# Fitting a helical minibinder to YyaC

The starting design is a 64-residue minibinder, two helices joined by a loop, lying against the Clostridium spore protease YyaC. All structures and binding outcomes here are computed predictions, with nothing measured experimentally.

Target sequence: MFANYIKSKFLKISKRKSYKCKYSIKDSYTKIIDFFRFNHINTDIVIVCIGTNRTDTVDCLGPFVGSILREDKNFNIPVYGSMINPINAINLKTQMNTIKDKHPSETIIAIDAALSDKSKIGMIDIKRGAIKPGKGAGIDLLEVGDISIKAFVAPVNIDVMKYGSDLSFISEMAYAIAKGLKESFDENNKIL

Starting binder: SRRKKLKKKIEKALKRLRKEYDKSGGGNPKSSPEFEEALKELIKAFRKLFKFDEEIRKRRKKRR

Predicted complex (target, then binder):
């Protein structure tokens, strides 16, 4: 079930048109800063990090981002999804209902791992628009977020159960994404 | 180098985090104090690397 879910989730990513960093994980945080510089957000924001807390799969990228952000006491934006309390396919619908009820006027930034062709691994895609996670046999499709960040962590058409997870690489990507978000919203938090 | 030492600390913390996850049987380890402690150590190591990289960036800015 989880392997089919992971494959189904990632097979849709190749259709995206996006703002991407092509060559460096460090450039990923700059691209996030540039996106929010040129795409003004009129509302407060909430961050939703999607994935599992399984350290043996690339699907833990989102929860790593969430944990990094939640441990920073100077980052006051609400963050949902972490290595301790992940938001995954099993609880996604219930968690998003609760989040939307608590944050009815906020812009939701959704963060998720993605598969791509090899030349894009280590890059991110950030755009206006939702993510459709959880596409698999019998799982309801739920669009998540108003702005999406997808991190390209592994090649398409790989058996993710046999693909060796480089946890150092995944955590470095998560760190770069978290750094970009902190730097994008640091002045807004301090002003408030 | 100092940066290499910080990266080695991150790699060591990642190995411990994986070890504590495996001890939980691959389930939801949120009730494991050892997993939570390993996660906090990993995040602390990342924060130290972040601060080091920021210090280097500030020194280069002063030279320019």
């Amino acid at each position: 079930m989880f392997a089919n879910y992971i494959k189904s989730k990632f097979l849709k990513i190749s259709k995206r048109k996006s703002y991407k960093c092509k060559y460096s994980i460090k450039d990923s945080y700059t691209k996030i800063i540039d996106f929010f510089r040129f795409n003004h957000i009129n509302t407060d924001i909430v961050i939703v990090c999607i994935g599992t807390n399984r350290t043996d799969t690339v699907d833990c990228l989102g929860p790593f981002v969430g944990s990094i952000l939640r441990e920073d006491k100077n980052f006051n934006i609400p963050v949902y999804g972490s290595m301790i309390n992940p938001i995954n396919a099993i609880n996604l619908k219930t968690q998003m209902n609760t989040i939307k009820d608590k944050h009815p006027s906020e812009t939701i930034i959704a963060i998720d791992a993605a598969l791509s062709d090899k030349s894009k691994i280590g890059m991110i895609d950030i755009k206006r628009g939702a993510i459709k996670p959880g596409k698999g046999a019998g799982i309801d499709l739920l669009e998540v977020g108003d702005i999406s960040i997808k991190a390209f962590v592994a090649p398409v058409n790989i058996d993710v159960m046999k693909y060796g997870s480089d946890l150092s690489f995944i955590s470095e990507m998560a760190y770069a994404i978290a750094k970009g978000l902190k730097e994008s919203f640091d002045e807004n938090n301090k002003i408030l | 180098s100092r940066r290499k030492k910080l990266k080695k600390k991150i790699e060591k913390a990642l190995k411990r985090l994986r070890k504590e996850y495996d001890k939980s049987g691959g389930g939801n380890p949120k009730s494991s104090p050892e997993f939570e402690e390993a996660l906090k150590e990993l995040i602390k190591a990342f924060r130290k690397l972040f601060k080091f990289d920021e210090e280097i960036r500030k020194r280069r800015k002063k030279r320019r």

Helix 1 rests on the target's R54–D56 loop, F64, L167 and S168. Helix 2 runs from the target's I84, past S67, I68 and E71, to Y175 and K179.

Each step alters the template, the best design so far, and is compared with it. Substituted residues belong to the binder, and the partners they touch belong to the target.

## 1. R18→Q/F46→I

R18 rests against T55 and D56, and F46 against S171 and Y175. What happens when both shrink?

The ranking hardly moves, and the template stays. Q18 hydrogen-bonds to T55, while I46 touches I68 and Y175, so the new contacts may simply offset the old.

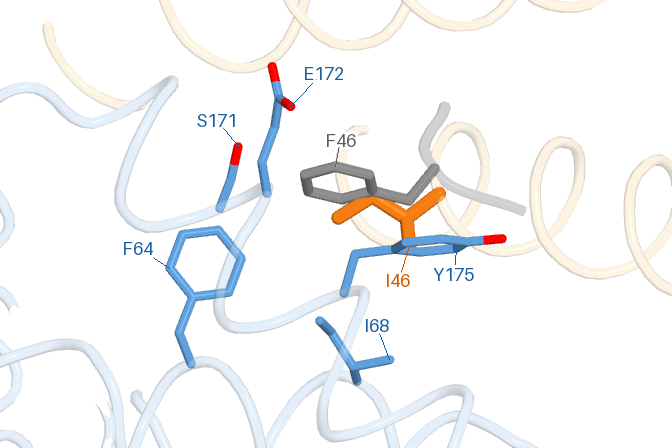
F46→I near target I68, S171 and Y175, with the old side chain gray, the new one orange and target residues blue. In every panel, a dashed line is a polar contact in that particular model; the text follows the consensus of the predictions, so the two can differ.

## 2. K7→Y/F46→N/F50→Y

K7 forms a salt bridge with E172, F46 touches S171 and Y175, and F50 meets Y175 and K179. How do these replacements fare?

The variant ranks far worse and cannot be placed reliably. Polar asparagine may suit the surface around Y175 poorly, though any of the substitutions could be responsible.

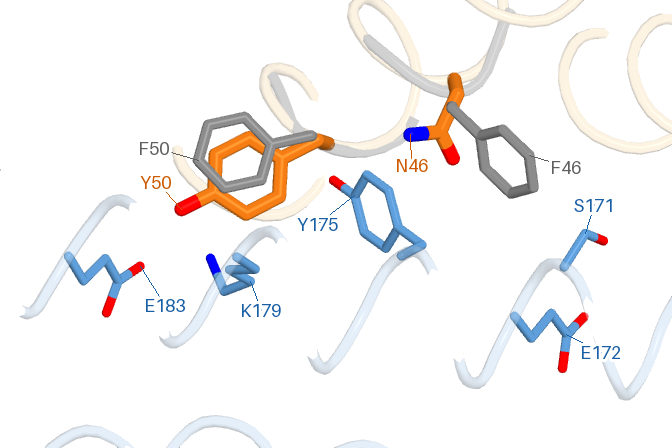
F46→N/F50→Y overlaid on the template's pose, near target S171, Y175 and K179.

## 3. F46→I/R47→N

F46 lies against S171 and Y175, while R47 only grazes E71. What comes of changing these neighbors together?

The design ranks better and becomes the template. I46 contacts I68 and Y175, and N47 brushes I68, E71 and K182. Binder F35 gains T55, and binder F50 gains K182. Since step 1 also contains I46, N47 may be contributing, but it is not tested alone.

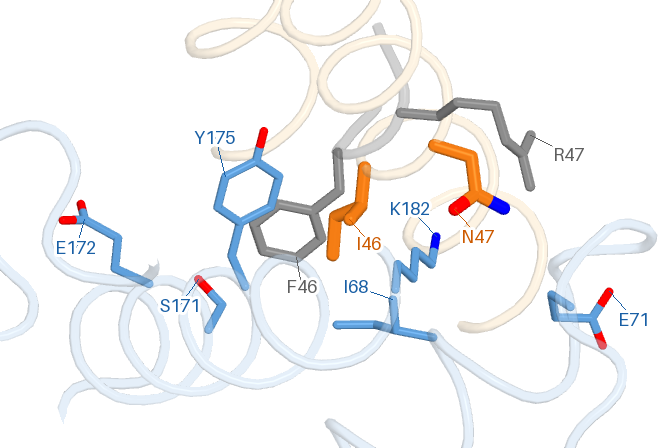
F46→I/R47→N among target I68, E71, Y175 and K182.

## 4. L17→Y/E36→A/L49→I

L17 touches T55, E36 touches I84, and L49 touches Y175. What follows from altering these scattered contacts?

A much weaker binder is expected. No dependable pose emerges, so contacts cannot explain the loss.

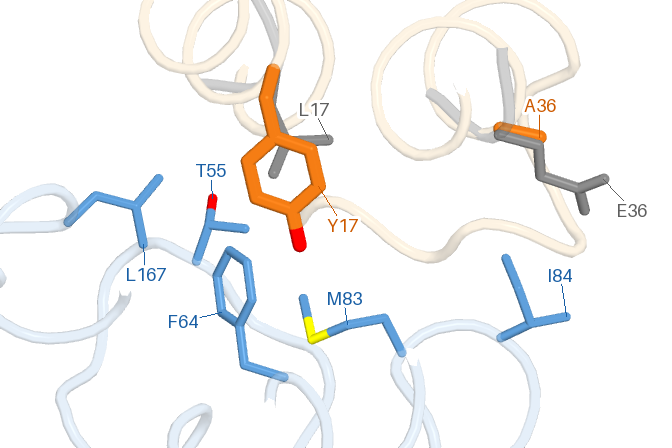
L17→Y/E36→A overlaid on the template's pose, near target T55 and I84.

## 5. Y21→L/L39→W/F50→Q

Y21 meets R54 and hydrogen-bonds to D56, L39 sits on M83 and I84, and F50 nestles among I68, Y175, A178, K179 and K182. How does the variant compare?

It ranks far worse, with its placement uncertain. A lost hydrogen bond, crowding by tryptophan and reduced hydrophobic contact are all plausible causes.

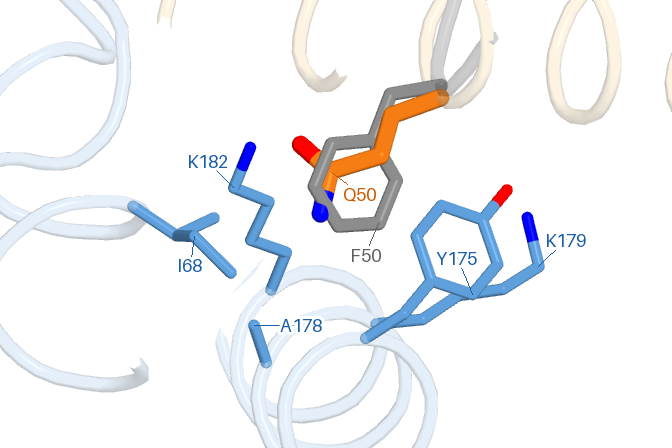
F50→Q overlaid on the template's pose, near target I68, Y175 and K179.

## 6. I46→V/R57→Q/K61→L

I46 contacts I68 and Y175, R57 forms a salt bridge with E183, and K61 has no lasting partner. What do these substitutions do?

Predicted binding is far weaker. The binder sits differently, with V46 against N53, T55 and M83, while Q57 and L61 lack stable contacts. Trimming a hydrophobic side chain while removing a salt bridge may undermine the earlier pose.

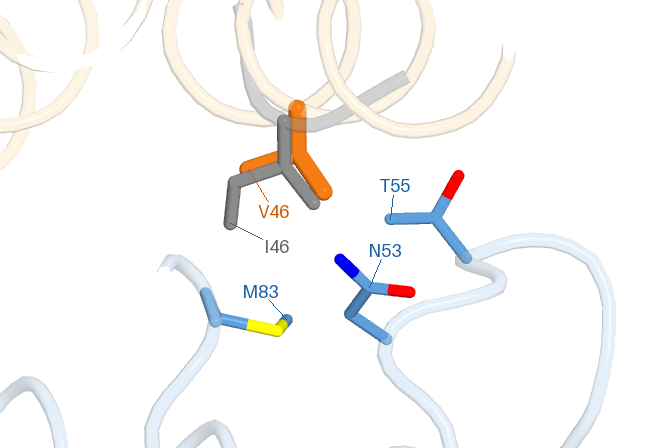
I46→V near target N53, T55 and M83, with the old binder overlaid on the new pose.

## 7. L17→T/E36→K

L17 leans on T55, and E36 on I84. What results from a smaller polar residue and a reversed charge?

The design falls far below the template and finds no convincing pose. Step 4 changes both positions too, so their effects remain entangled.

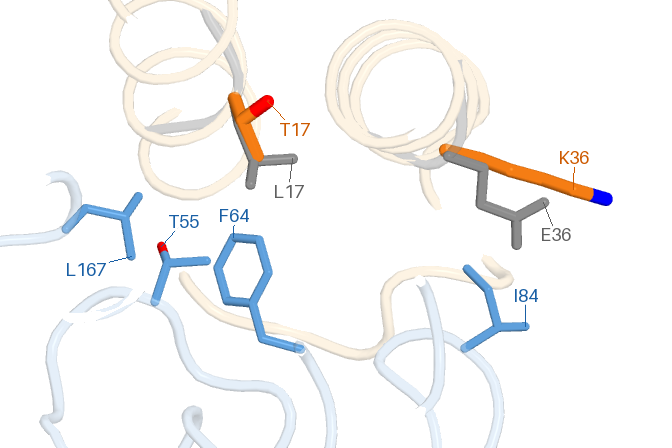
L17→T/E36→K overlaid on the template's pose, near target T55 and I84.

## 8. Y21→H/F50→S

Y21 hydrogen-bonds to D56, and F50 covers the patch around Y175 and A178. How do smaller polar side chains perform?

They rank far worse. H21 hydrogen-bonds to T55 and S50 to K179, but position 50 loses I68, A178 and K182, and binder E54 approaches the like-charged E183. The new bonds probably cannot repay those costs.

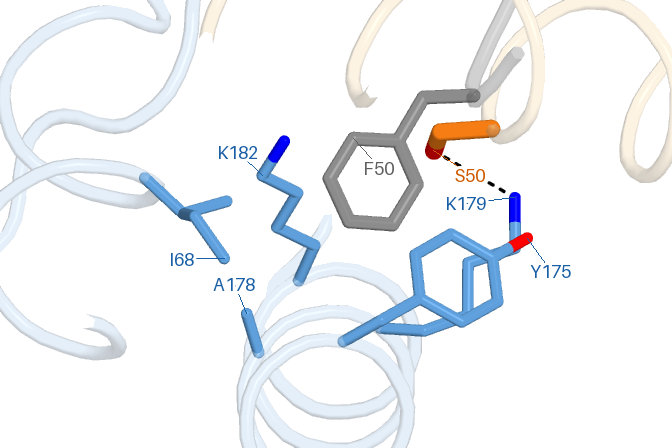
F50→S beside target Y175, A178 and K179.

## 9. E11→T

E11 hydrogen-bonds to S168 but lies near another acid, E172. Which way does threonine tip the balance?

This variant is expected to be a weaker binder. T11 holds no steady contact, and binder F50 loses A178, although binder R18 gains a hydrogen bond to the T55 backbone. Glutamate's reach may be worth more than its repulsion costs.

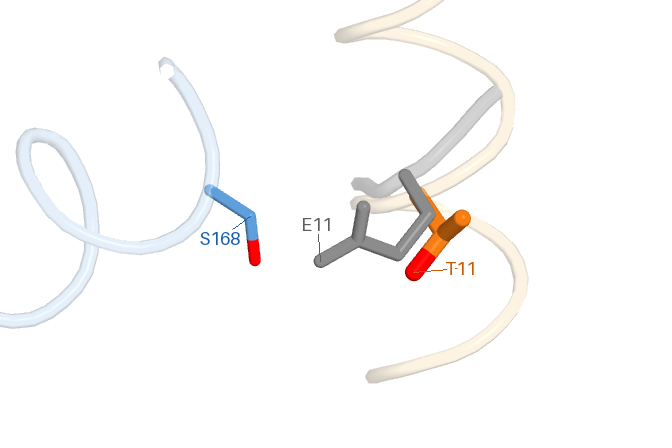
E11→T beside target S168.

## 10. F50→I

F50 touches I68, Y175, A178, K179 and K182. What if a branched aliphatic side chain replaces the ring?

The result ranks better and is carried forward. I50 keeps only Y175 and K179, but binder I43 reaches F64, N47 hydrogen-bonds to the I68 backbone, and D53 meets K179. Binder E11 also leaves E172's vicinity. A compact hydrophobe may let the helix settle more snugly.

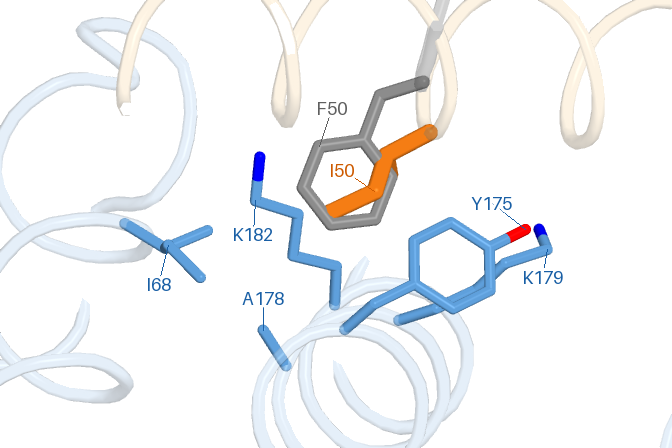
F50→I among target I68, Y175, K179 and K182.

## 11. L17→G/Y21→Q/R57→H

L17 now touches L167, Y21 hydrogen-bonds to D56, and R57 pairs with E183. What does replacing all three do?

The ranking is about level, leaving the template in place. G17 only skims L167 and the salt bridge disappears, but Q21 hydrogen-bonds to T55. New backbone hydrogen bonds from binder G26 and G27 to target R54 and T55 may compensate.

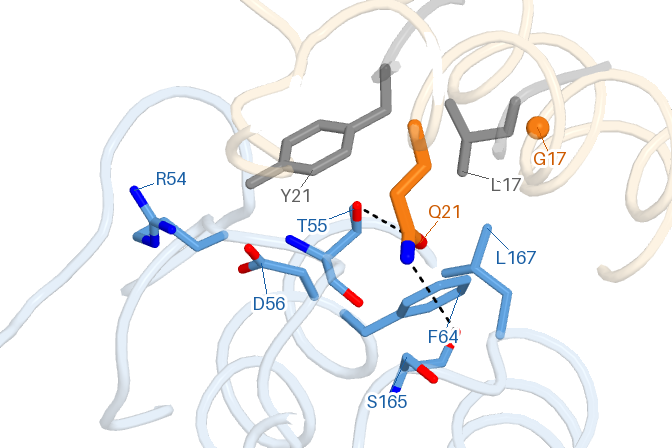
L17→G/Y21→Q near target T55, D56 and L167.

## 12. Y21→W/P29→L/N47→F

Y21 hydrogen-bonds to D56, P29 grazes N53, M83 and I84, and N47 hydrogen-bonds to K182 and the I68 backbone. How is added hydrophobic bulk received?

The prediction is a much weaker binder, without a trustworthy pose. Phenylalanine cannot make asparagine's side-chain hydrogen bonds, and crowding at any of the sites could contribute.

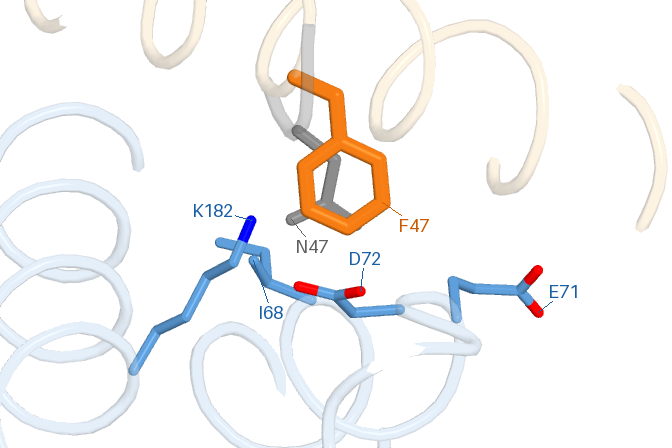
N47→F near target I68, E71 and K182.

## 13. L14→A/I50→V

L14 sits against L167 and S168, and I50 against Y175 and K179. What is the effect of shortening both?

The pair ranks far worse, and its position on the target is unresolved. Too little hydrophobic surface may remain at either site or both.

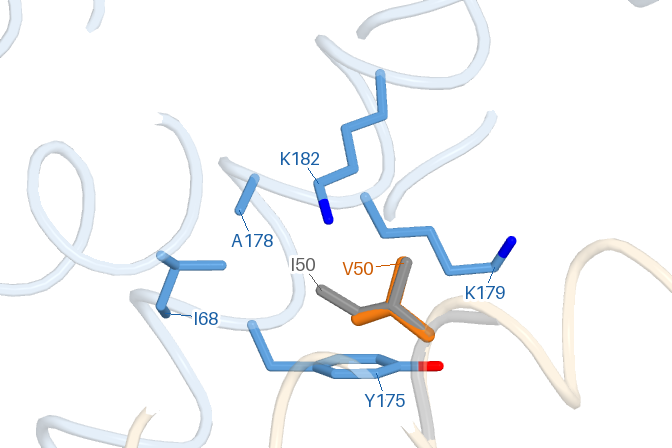
I50→V overlaid on the template's pose, near target Y175 and K179.

## 14. I43→T/E54→R/R57→E

I43 contacts F64, S67, I68 and E71. E54 hydrogen-bonds to N189 near the like-charged D186, and R57 pairs with E183. Where do threonine and a charge swap lead?

This design is expected to be a stronger binder and takes over as template. T43 keeps all but F64. Binder R54 forms a salt bridge with D186, while E57 forms one with K179 and hydrogen-bonds to target Y29, despite lying near E183. Improved charge matching is a likely reason, though no substitution is isolated.

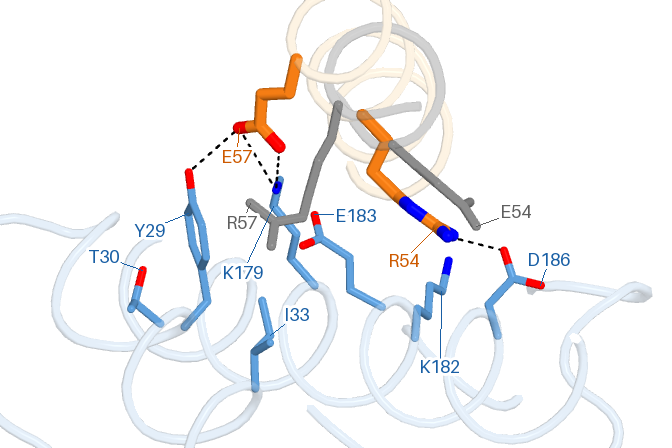
E54→R/R57→E near target Y29, K179, E183 and D186.

## 15. R18→Q

R18 rests on D56. What does glutamine do on its own?

It makes little difference and is not kept. Q18 hydrogen-bonds to T55 while binder E11 loses its bond to S168, possibly an even trade.

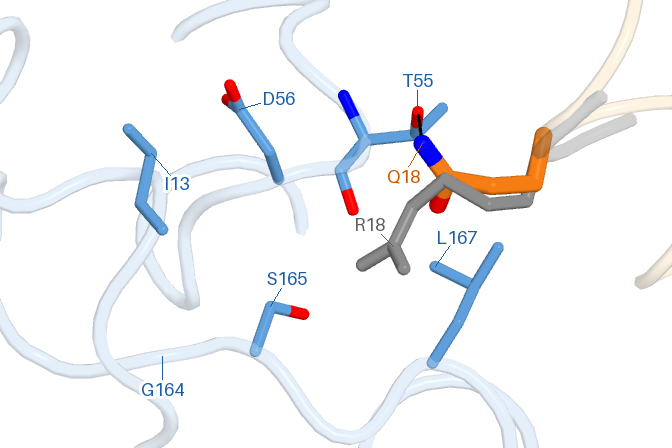
R18→Q near target T55 and D56.

## 16. R18→Q/K44→R

R18 touches D56, and K44 touches E71. How does this pairing rank?

It roughly ties, so the template stands. Q18 meets L167 and R44 forms a salt bridge with E71. Losses elsewhere, including binder E11's bond to S168, may cancel any gain.

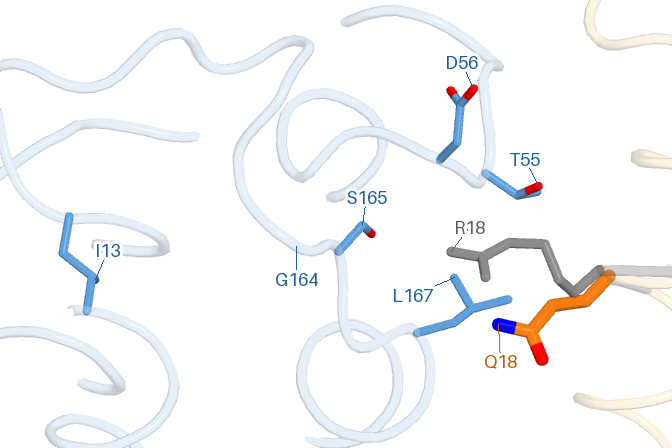
R18→Q near target D56 and L167.

## 17. R63→N

R63 has no consistent partner. What happens without its charge?

Predicted binding is essentially unchanged, and the template is retained. N63 is equally unengaged, which probably explains why.

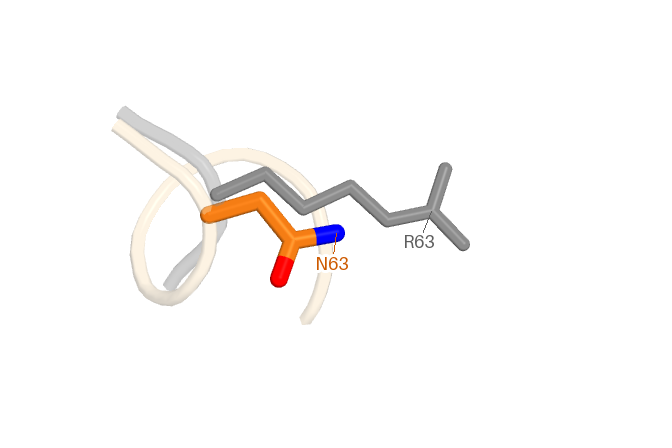
R63→N, with no target residue close enough to draw.

## 18. L17→F

L17 contacts T55. What does an aromatic ring change?

The variant ranks about the same and is not adopted. F17 adds M83 and L167, perhaps offset as binder E11 and K30 lose hydrogen bonds to S168 and N85, and binder F35 loses T55.

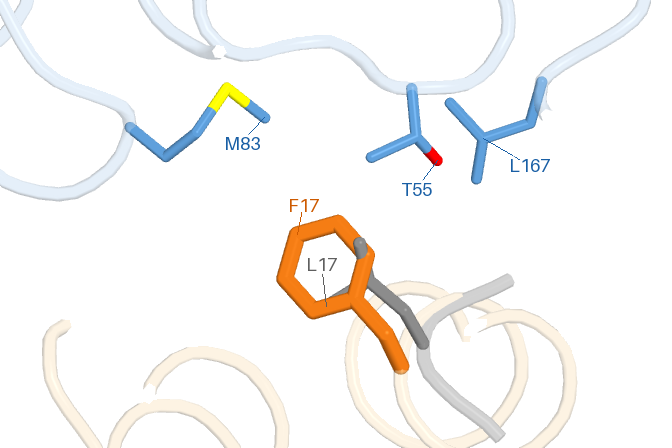
L17→F among target T55, M83 and L167.

## What YyaC wants from a binder

The best design comes from step 14. It carries I43→T/F46→I/R47→N/F50→I/E54→R/R57→E, ranks far better than the start, and has a confidently modelled interface.

Final binder: SRRKKLKKKIEKALKRLRKEYDKSGGGNPKSSPEFEEALKELTKAINKLIKFDREIEKRRKKRR

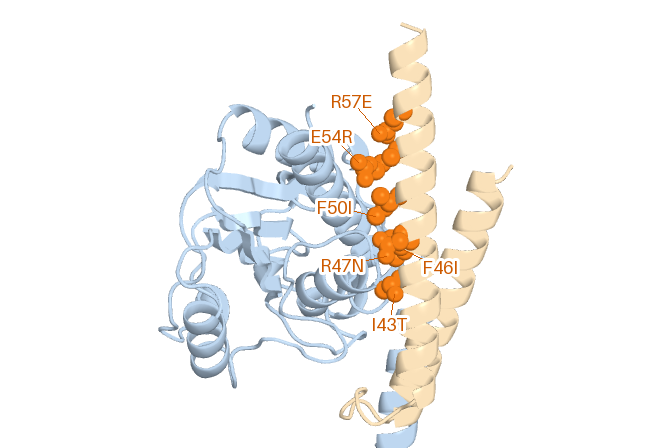
The final complex, with the target pale blue, the binder pale orange and substituted side chains as orange spheres.

The predictions favor medium-sized hydrophobic side chains along helix 2: L39 against target M83 and I84, L42 against F64, and I46, L49 and I50 around Y175. Isoleucine at 50 is the only improvement shown in isolation. Polar residues suit places where they find partners, with binder N47 bonding to I68 and K182, R54 pairing with D186, and E57 with K179. Threonine is accommodated at 43.

On helix 1, the predictions favor glutamate over threonine at 11, near target S168. The best design also keeps L14 against F64 and L167, and a hydrogen-bonding residue at 21 facing the T55–D56 loop. Binder positions 17, 18, 44 and 63 tolerate some change.

The predictions discourage combinations that put polar residues at 46 or 50, trim either to valine, or add bulk at 39 or 47, although individual blame is uncertain. Extra contacts at one residue do not ensure stronger predicted binding, so each substitution is best judged across the whole interface.